# Side-chain replacements in a minibinder for a ThuA-like protein

Our target is a bacterial ThuA-like domain-containing protein.

Here is its sequence: MSLRTLVLCDDTWHPAETIRRGLTALGDCGFAFEFLEDGTKWSADAMINFPLVVLAKANITSSTVERPWLTPDSQQVFPDYVQRGNGLVVVHADTSRYDQLPAMLELIGGAFLHHPDQCAVTVSPKPGHPAAVDVAPFTLRDEHYFMAMNDACVDVFLHSRSEYGVQPAGWTRTQGEGRVCVLTPGHNEEVWLHPSFQKLLLNALRWTAKTN

And here is the starting minibinder: HRTLRSPLTAENYDVSDPGALREYFLDLAEAQGKSIADLDLSGYSDILVAGGPEARRAFEEVLREHLPPEAYRRAVAEIDAAEAVVRRAAARRR

Structure prediction before any mutation:
């Protein structure tokens, strides 16, 4: 039985095709992905029948519409969704452009500040963490995200390193009955398709779905 | 408590500690090979609001030290706008 998973993707900097290819490459993984690529079609009702959401877009409606899709009023849908026991996986793009949405920032547990020009980024898992099971360290050209963290509320299991230093790159939170897992790597298709990142994606899905 | 991780030392800087923010921005500029004036600071306004008035004052002192007066005033206006959004959201949760 595959768990229905809603994927919110597509923005100016992160085209939906990259996310679709990355998640489809997982194959028969126990999750059935349904992609929502146009932010104007999002609502609380769009999420109600999904036990799991992947958020892989910034607050940008689509690759062709550079307007917010999430508002100060509608942002509360996400904390409420997680509070009720649903899972949220947050990948790369979605750690940015939510700077005016404090409920989203509190839920995610960290915020993007900036990145240097793309460079070689080494991603290293913390041994023993459930989101890091069978993940080998890897190095790929990527955007090295520099983060502000709510250290008291997050469990960091992944670090990124480049010539510019070290940053947190993945963490988990629980809120109410639900779970959040955040991964900051993933600008390029090459990262999404890398075996270690594929494992990170699968671990995040399983942990947030409570099936690992 | 919001923290910033130094890209040079791995030290966590509490954004509410005025001295810590100065040290973080010095570390960031060094790690990127830039002066503080050349850093992209657009992402920092919301975290400074979350850090409270002492963190905001410390950030503004760094900005005043390194920005021409017009750029400084624009940066402060962005922080003011971010604070208004945070305050409005907090009032709704009550």
């Amino acid at each position: 039985m595959s768990l229905r998973t809603l994927v919110l993707c597509d923005d100016t900097w992160h085209p939906a095709e990259t996310i679709r290819r990355g998640l489809t490459a997982l194959g028969d993984c126990g999750f059935a992905f349904e992609f929502l690529e146009d932010g104007t079609k999002w609502s609380a009702d769009a999420m109600i029948n999904f036990p799991l959401v992947v958020l892989a877009k910034a607050n940008i409606t689509s690759s062709t519409v550079e307007r917010p899709w999430l508002t100060p009023d509608s942002q509360q849908v996400f904390p409420d969704y997680v509070q009720r026991g649903n899972g949220l996986v947050v990948v790369h793009a979605d750690t940015s452009r939510y700077d005016q949405l404090p409920a989203m920032l509190e839920l995610i547990g960290g915020a993007f500040l900036h990145h240097p020009d793309q460079c070689a980024v080494t991603v290293s898992p913390k041994p023993g963490h459930p989101a890091a099971v069978d993940v080998a360290p890897f190095t790929l050209r990527d955007e090295h995200y520099f983060m502000a963290m709510n250290d008291a509320c997050v469990d960091v299991f992944l670090h990124s390193r480049s010539e510019y230093g070290v940053q947190p790159a993945g963490w988990t939170r629980t809120q109410g009955e639900g779970r959040v897992c955040v991964l900051t790597p993933g600008h390029n298709e090459e990262v999404w398709l890398h075996p270690s990142f594929q494992k990170l994606l699968l671990n995040a899905l399983r942990w947030t779905a409570k099936t690992n | 408590h919001r923290t910033l991780r130094s890209p040079l030392t791995a030290e966590n800087y509490d954004v509410s500690d005025p001295g810590a923010l100065r040290e973080y921005f010095l570390d960031l500029a060094e790690a990127q090979g830039k002066s503080i004036a050349d850093l992209d600071l657009s992402g920092y306004s919301d975290i400074l609001v979350a850090g409270g008035p002492e963190a905001r004052r410390a950030f503004e002192e760094v900005l005043r030290e390194h920005l021409p007066p017009e750029a400084y005033r624009r940066a402060v206006a962005e922080i003011d706008a971010a604070e208004a959004v945070v305050r409005r959201a907090a009032a709704r949760r009550r």

Every structure and every effect on binding you will meet comes from computation, not from experiment.

## The binder's first strand and its surroundings

We begin with R2→P/I36→V, a double substitution that sharply reduces predicted affinity. The binder's R2, in its first strand, only grazes the target's E106, A111, M149 and N150, while its loop residue I36 makes no lasting contact. The variant has no reliably modelled placement on the target. Proline lacks a backbone NH and may disrupt the strand, but we cannot separate the two replacements. We keep the starting design.

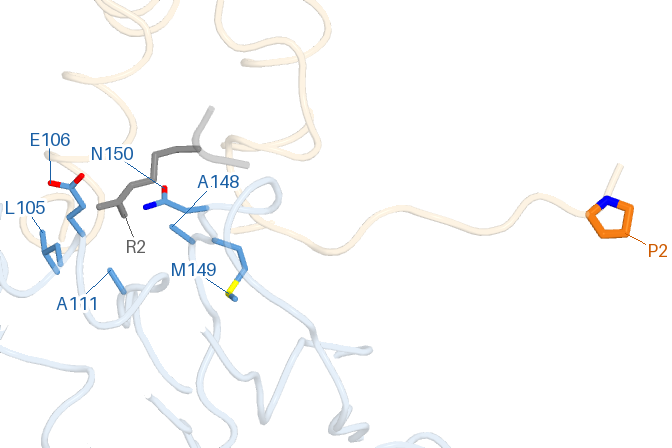
R2→P is overlaid on the earlier design's pose, with the old side chain gray, the new one orange, and target residues including E106, A111, M149 and N150 blue. Each close-up shows one of several predicted models, with close polar atoms joined by dashes; only those that persist from model to model count as bonds in the text.

If R2→W were made instead, binding would probably be greatly improved. Where arginine skimmed the surface, tryptophan settles against the target's L105, G109, G110, A148, M149 and N150. Much of that patch is nonpolar, so it plausibly suits a hydrophobic side chain better than a charged one. This becomes the best design so far.

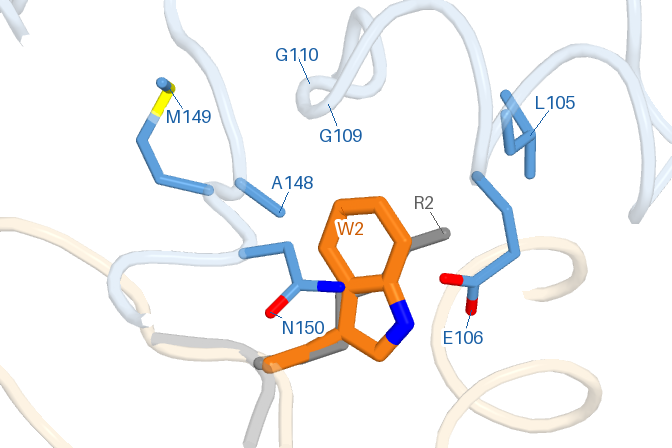
R2→W is shown with the target's L105, G109, G110, A148, M149 and N150.

Incorporating S6→R/P7→S is expected to reduce affinity severely. The binder's S6 only brushes the target's V166, but P7, just past the strand, rests on the target's F146 and shares a backbone hydrogen bond with V166. With both replaced, no dependable bound arrangement emerges. Losing the rigid proline ring is one possible cause, though the new arginine could also contribute. We keep neither.

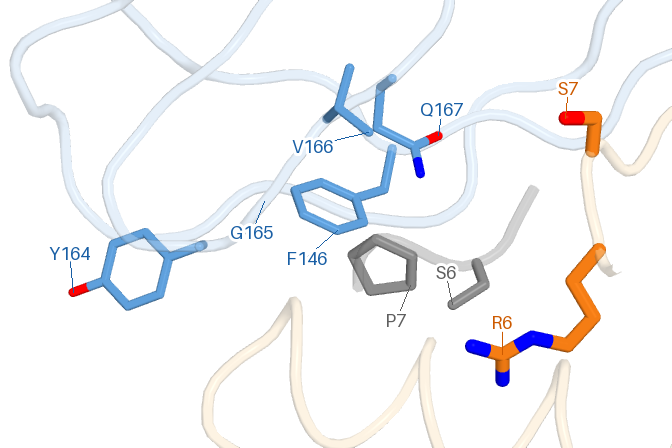
S6→R/P7→S is superimposed on the earlier design's pose, near the target's F146, G165 and V166.

Now to the binder's first helix. The thing to know about A31→V is that it leaves the predicted interaction essentially alone. Alanine lies at the fringe of the target's E163 and Y164, and the larger valine reaches far enough to lean on Y164. That added contact brings no clear benefit, so A31 stays.

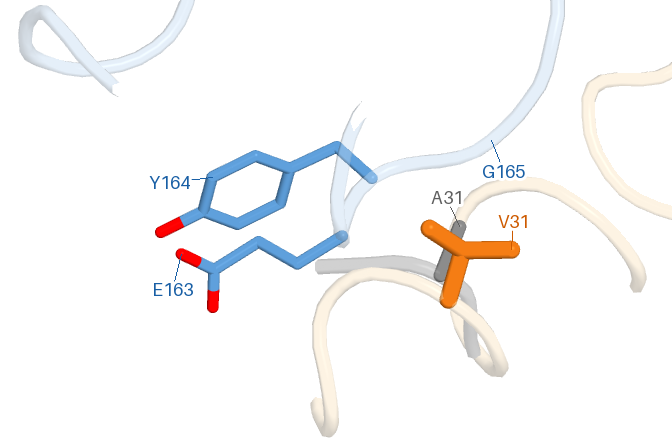
A31→V appears beside the target's E163, Y164 and G165.

Back on the strand, the R5→M substitution enhances predicted affinity. Arginine lies against the target's P168 and makes a backbone hydrogen bond to Q167. Methionine preserves both and also fits against the target's H159 and Q167, suggesting that a flexible, uncharged chain suits this surface. Elsewhere, the binder's W2 gains contact with target A111, and its N12 loses a hydrogen bond to target D151. We carry M5 forward.

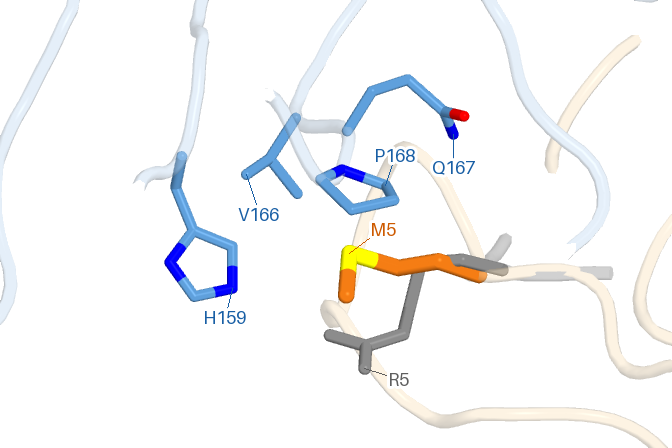
R5→M is shown among the target's H159, V166, Q167 and P168.

If H1→R were made at the binder's tip, binding would probably be about the same. Histidine already pairs backbone to backbone with the target's D151. Arginine retains that bond, adding a salt bridge to D151 and a backbone hydrogen bond to target N150, while the binder's V86 meets target Q100. Perhaps bonds at a mobile chain end are worth little. The best design so far is unchanged.

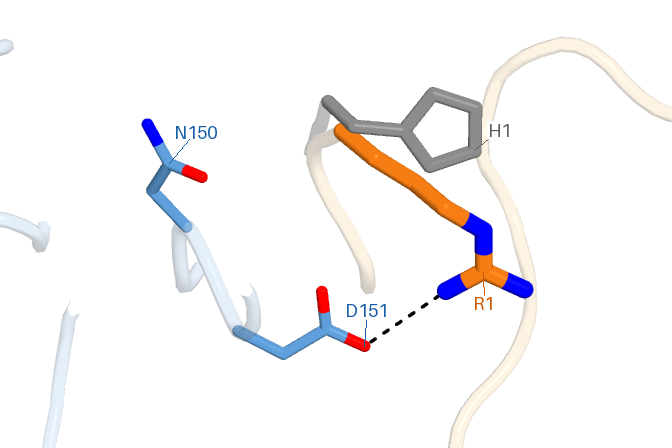
H1→R appears next to the target's N150 and D151.

## The target's acidic loops and the strand around A148

Incorporating H1→R/D46→R is predicted to boost affinity. R1 again forms a salt bridge with the target's D151. In the binder's second helix, D46 holds a negative charge close to the target's D99, and arginine turns that repulsion into a salt bridge. The binder's M5 and I47 also gain contacts with target V166 and D99, respectively. Because H1→R alone is neutral, the benefit most likely comes from position 46. Both replacements go forward.

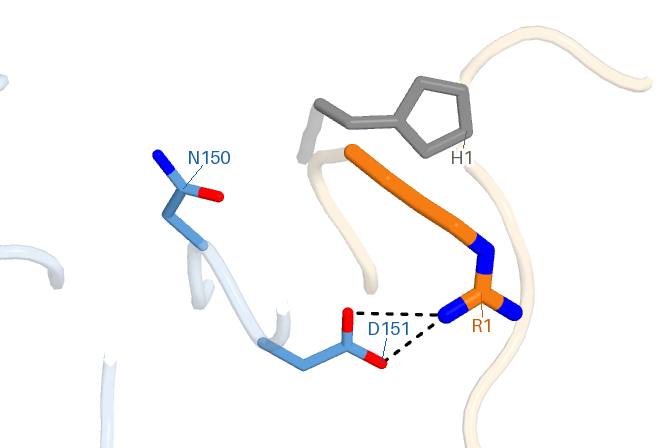
The H1→R half of H1→R/D46→R is drawn with the target's N150 and D151.

The thing to know about L4→A/R94→N is that it weakens the modelled interaction. The binder's L4 reaches from its strand to the target's A148, whereas alanine manages only a glancing contact with target M147. Position 94, at the binder's far end, has no consistent partner before or after. Lost hydrophobic packing is the likelier explanation, although this trial does not isolate it. We leave both behind.

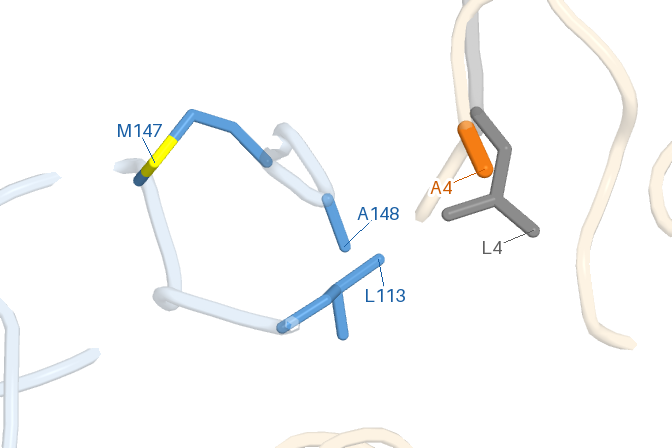
L4→A is shown with the target's L113, M147 and A148.

The W2→R substitution drastically reduces predicted affinity. Tryptophan covers the target patch around L105, A148 and M149, and with arginine back, the binder can no longer be placed with confidence. This agrees with our earlier inference that a charged side chain is a poor match here. W2 remains in the best design so far.

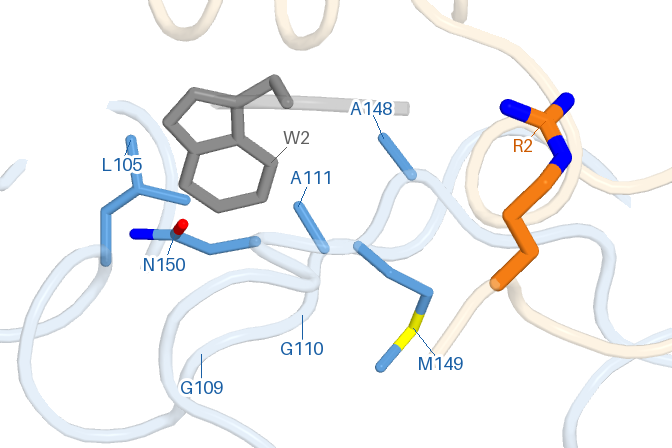
W2→R is laid over the earlier design's pose, beside the target's L105, G109, G110, A148 and M149.

If W2→L were made, binding would probably be improved. Yet leucine makes only faint contact with the target's M149 and N150, giving up tryptophan's broad coverage. The contacts do not explain this gain. Both side chains are hydrophobic, and apparently a large ring is not required. We continue with L2.

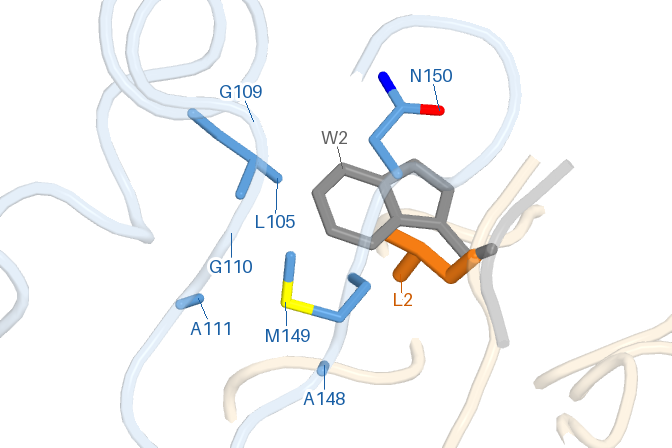
W2→L is drawn with the target's L105, A148, M149 and N150.

## The binder's helices and the neighbouring strand

Incorporating A31→Q/G43→Y is expected to reduce affinity. Both original residues scarcely reach the target. Q31, in the first helix, now hydrogen-bonds to the backbone of target E163 and lies along Y164 and G165, while Y43, in the second, meets target H114. But the binder's R1, T3 and L28 lose contacts with target N150, D151 and F146, respectively. The added bulk may shift the binder on the surface, and we adopt neither replacement.

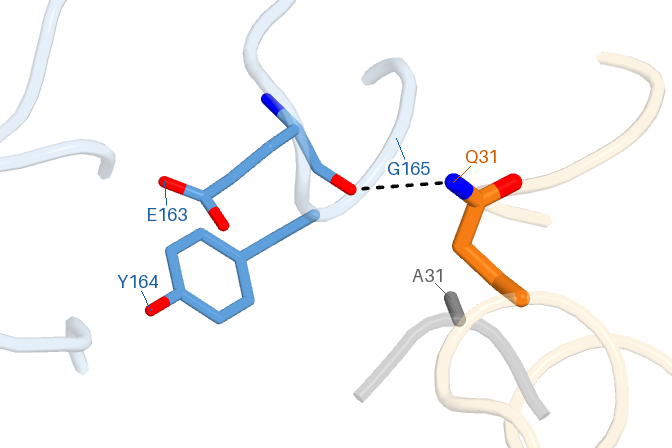
A31→Q appears alongside the target's E163, Y164 and G165.

The thing to know about R46→L is that it weakens the predicted interaction. Arginine forms a salt bridge with the target's D99 and rests against Q100. Leucine touches both but offers no charge. In the binder's fourth helix, A89 picks up target P102 while V86 loses Q100. Packing alone seems unable to replace the charge pair, so R46 stays.

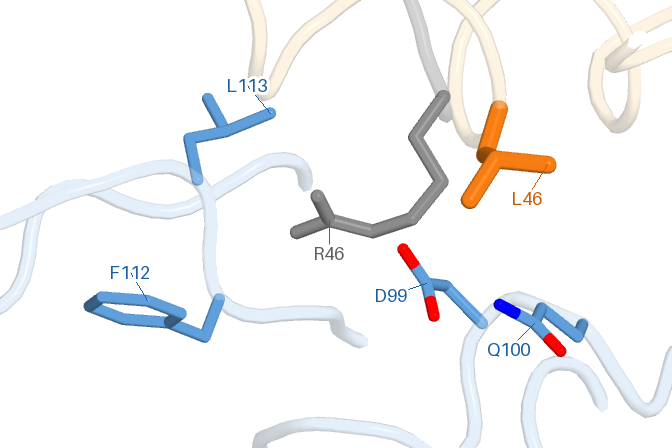
R46→L is shown near the target's D99, Q100, F112 and L113.

In that fourth helix, the A82→R substitution greatly reduces computed affinity. Alanine just brushes the target's Q100, and arginine reaches D99 to form a salt bridge. Meanwhile, the binder's I47 loses contact with D99, and its R1 and A89 lose backbone hydrogen bonds to target N150 and Q75. D99 already has the binder's R46 as a partner, so a second arginine may crowd the site. We keep A82.

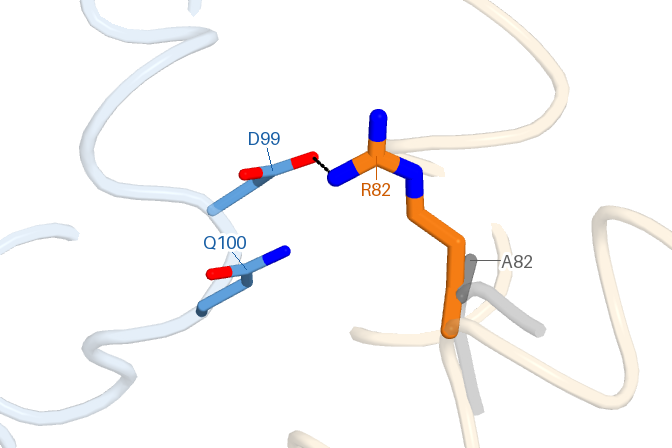
A82→R is drawn with the target's D99 and Q100.

If S6→L/R46→Q were made, binding would probably be badly compromised. Binder position 6 hardly reaches the target's V166 with either side chain. Glutamine at 46 gives up the D99 salt bridge, lying instead against target R97, Y98 and L113 and hydrogen-bonding to the backbones of Y98 and F112. The binder's L2 and Q32 gain contacts, while its R1 and I47 lose some. This fits a preference for positive charge at 46, but S6→L may share the blame. Neither goes forward.

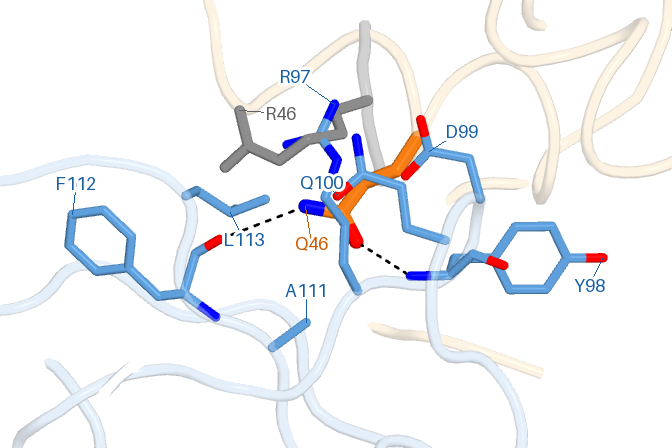
R46→Q appears among the target's R97, Y98, D99, F112 and L113.

Incorporating I47→L, in the second helix, is predicted to reduce affinity. Isoleucine sits against the target's D99, A111 and L113. Leucine keeps the latter two and trades D99 for L105 and A148. The binder's A89 also gains target P102, while its R1 loses the bond to target N150. Since the two side chains are isomers, the position of the branch probably matters. We retain I47.

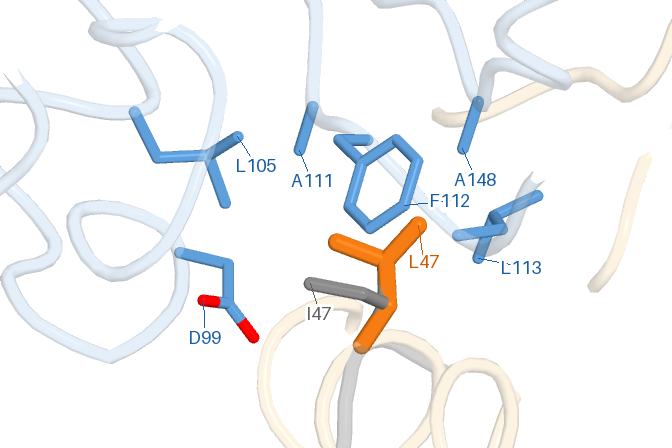
I47→L is shown with the target's D99, L105, A111, L113 and A148.

The thing to know about Y44→F/I47→F is that it greatly weakens the modelled interaction. The binder's Y44 lies on the target's L113 and H114 and hydrogen-bonds to H114. Without the hydroxyl, F44 keeps only L113. The bulkier F47 exchanges target D99 for A148, and the binder's R1, M5 and V86 lose contacts too. Either the missing hydrogen bond or a poorer fit could be responsible, so the cause stays open. We keep Y44 and I47.

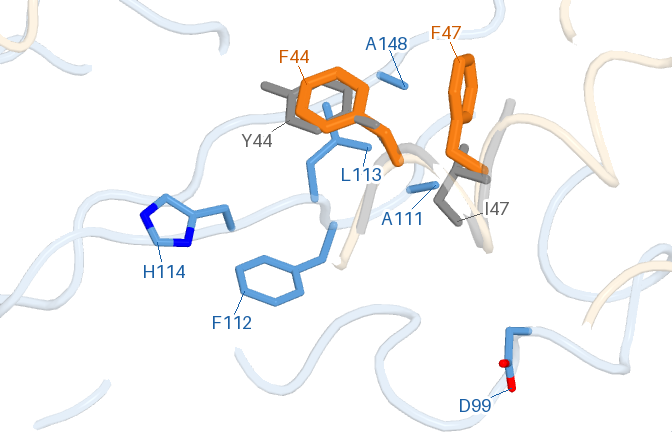
Y44→F/I47→F is drawn beside the target's D99, A111, L113, H114 and A148.

The M5→R/G43→R substitution strongly reduces predicted affinity. R5 hydrogen-bonds to the target's H159 and keeps the P168 contact and the backbone bond to Q167, but loses methionine's packing against H159, V166 and Q167. R43 presses on target F112 and L113, where glycine barely reached L113. The earlier comparison at position 5 suggests that arginine there explains part of the loss, leaving the share of G43→R unknown. We take neither.

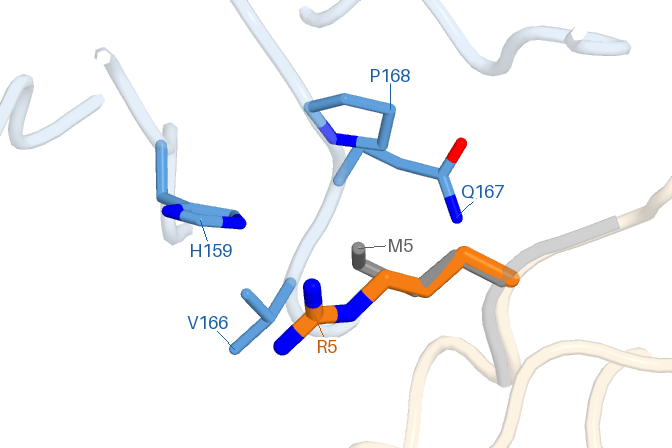
M5→R appears with the target's H159, V166, Q167 and P168.

## The interface as a whole

The best design overall carries H1→R/R2→L/R5→M/D46→R. Its predicted binding is far better than that of the start, and its interface is modelled with confidence.

Here is its sequence: RLTLMSPLTAENYDVSDPGALREYFLDLAEAQGKSIADLDLSGYSRILVAGGPEARRAFEEVLREHLPPEAYRRAVAEIDAAEAVVRRAAARRR

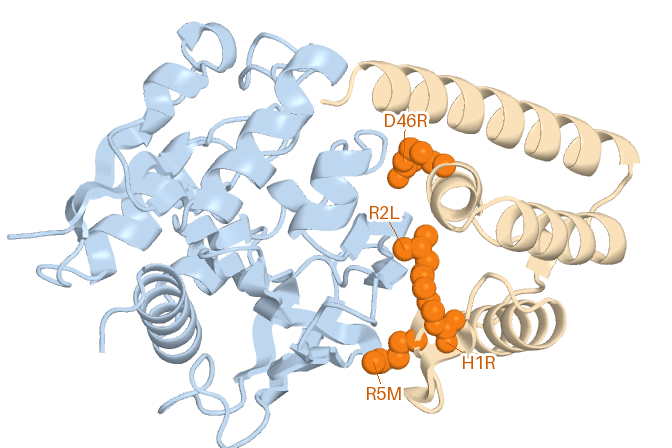
The whole final complex is shown with the target pale blue, the binder pale orange, and the side chains that differ from the start as orange spheres.

So what does this target want? The predictions favor a binder strand held by backbone hydrogen bonds, from T3 to the target's M149 and from the adjoining P7 to its V166, and lined with hydrophobic side chains. At binder position 2, leucine leads, then tryptophan, with arginine far behind. Methionine suits position 5. L4 and P7, against target A148 and F146, look worth preserving, although each is changed only in a pair. Arginine at position 1 appears optional.

In the binder's second helix, the predictions favor a positive charge at 46 facing target D99, isoleucine at 47 against target A111 and L113, and probably tyrosine at 44 for its hydrogen bond to target H114. The fourth helix and tail complete the modelled interface, with V85 and V86 on target Q100, and R92 and R93 paired with target D73 and E106, though no trial varies them.

The predictions argue against a negative or purely hydrophobic side chain at binder position 46, arginine at 82 and, more tentatively, proline at 2 or bulk at 43. They favor judging each new contact by what happens across the rest of the interface, since even an added salt bridge can come with a large predicted loss.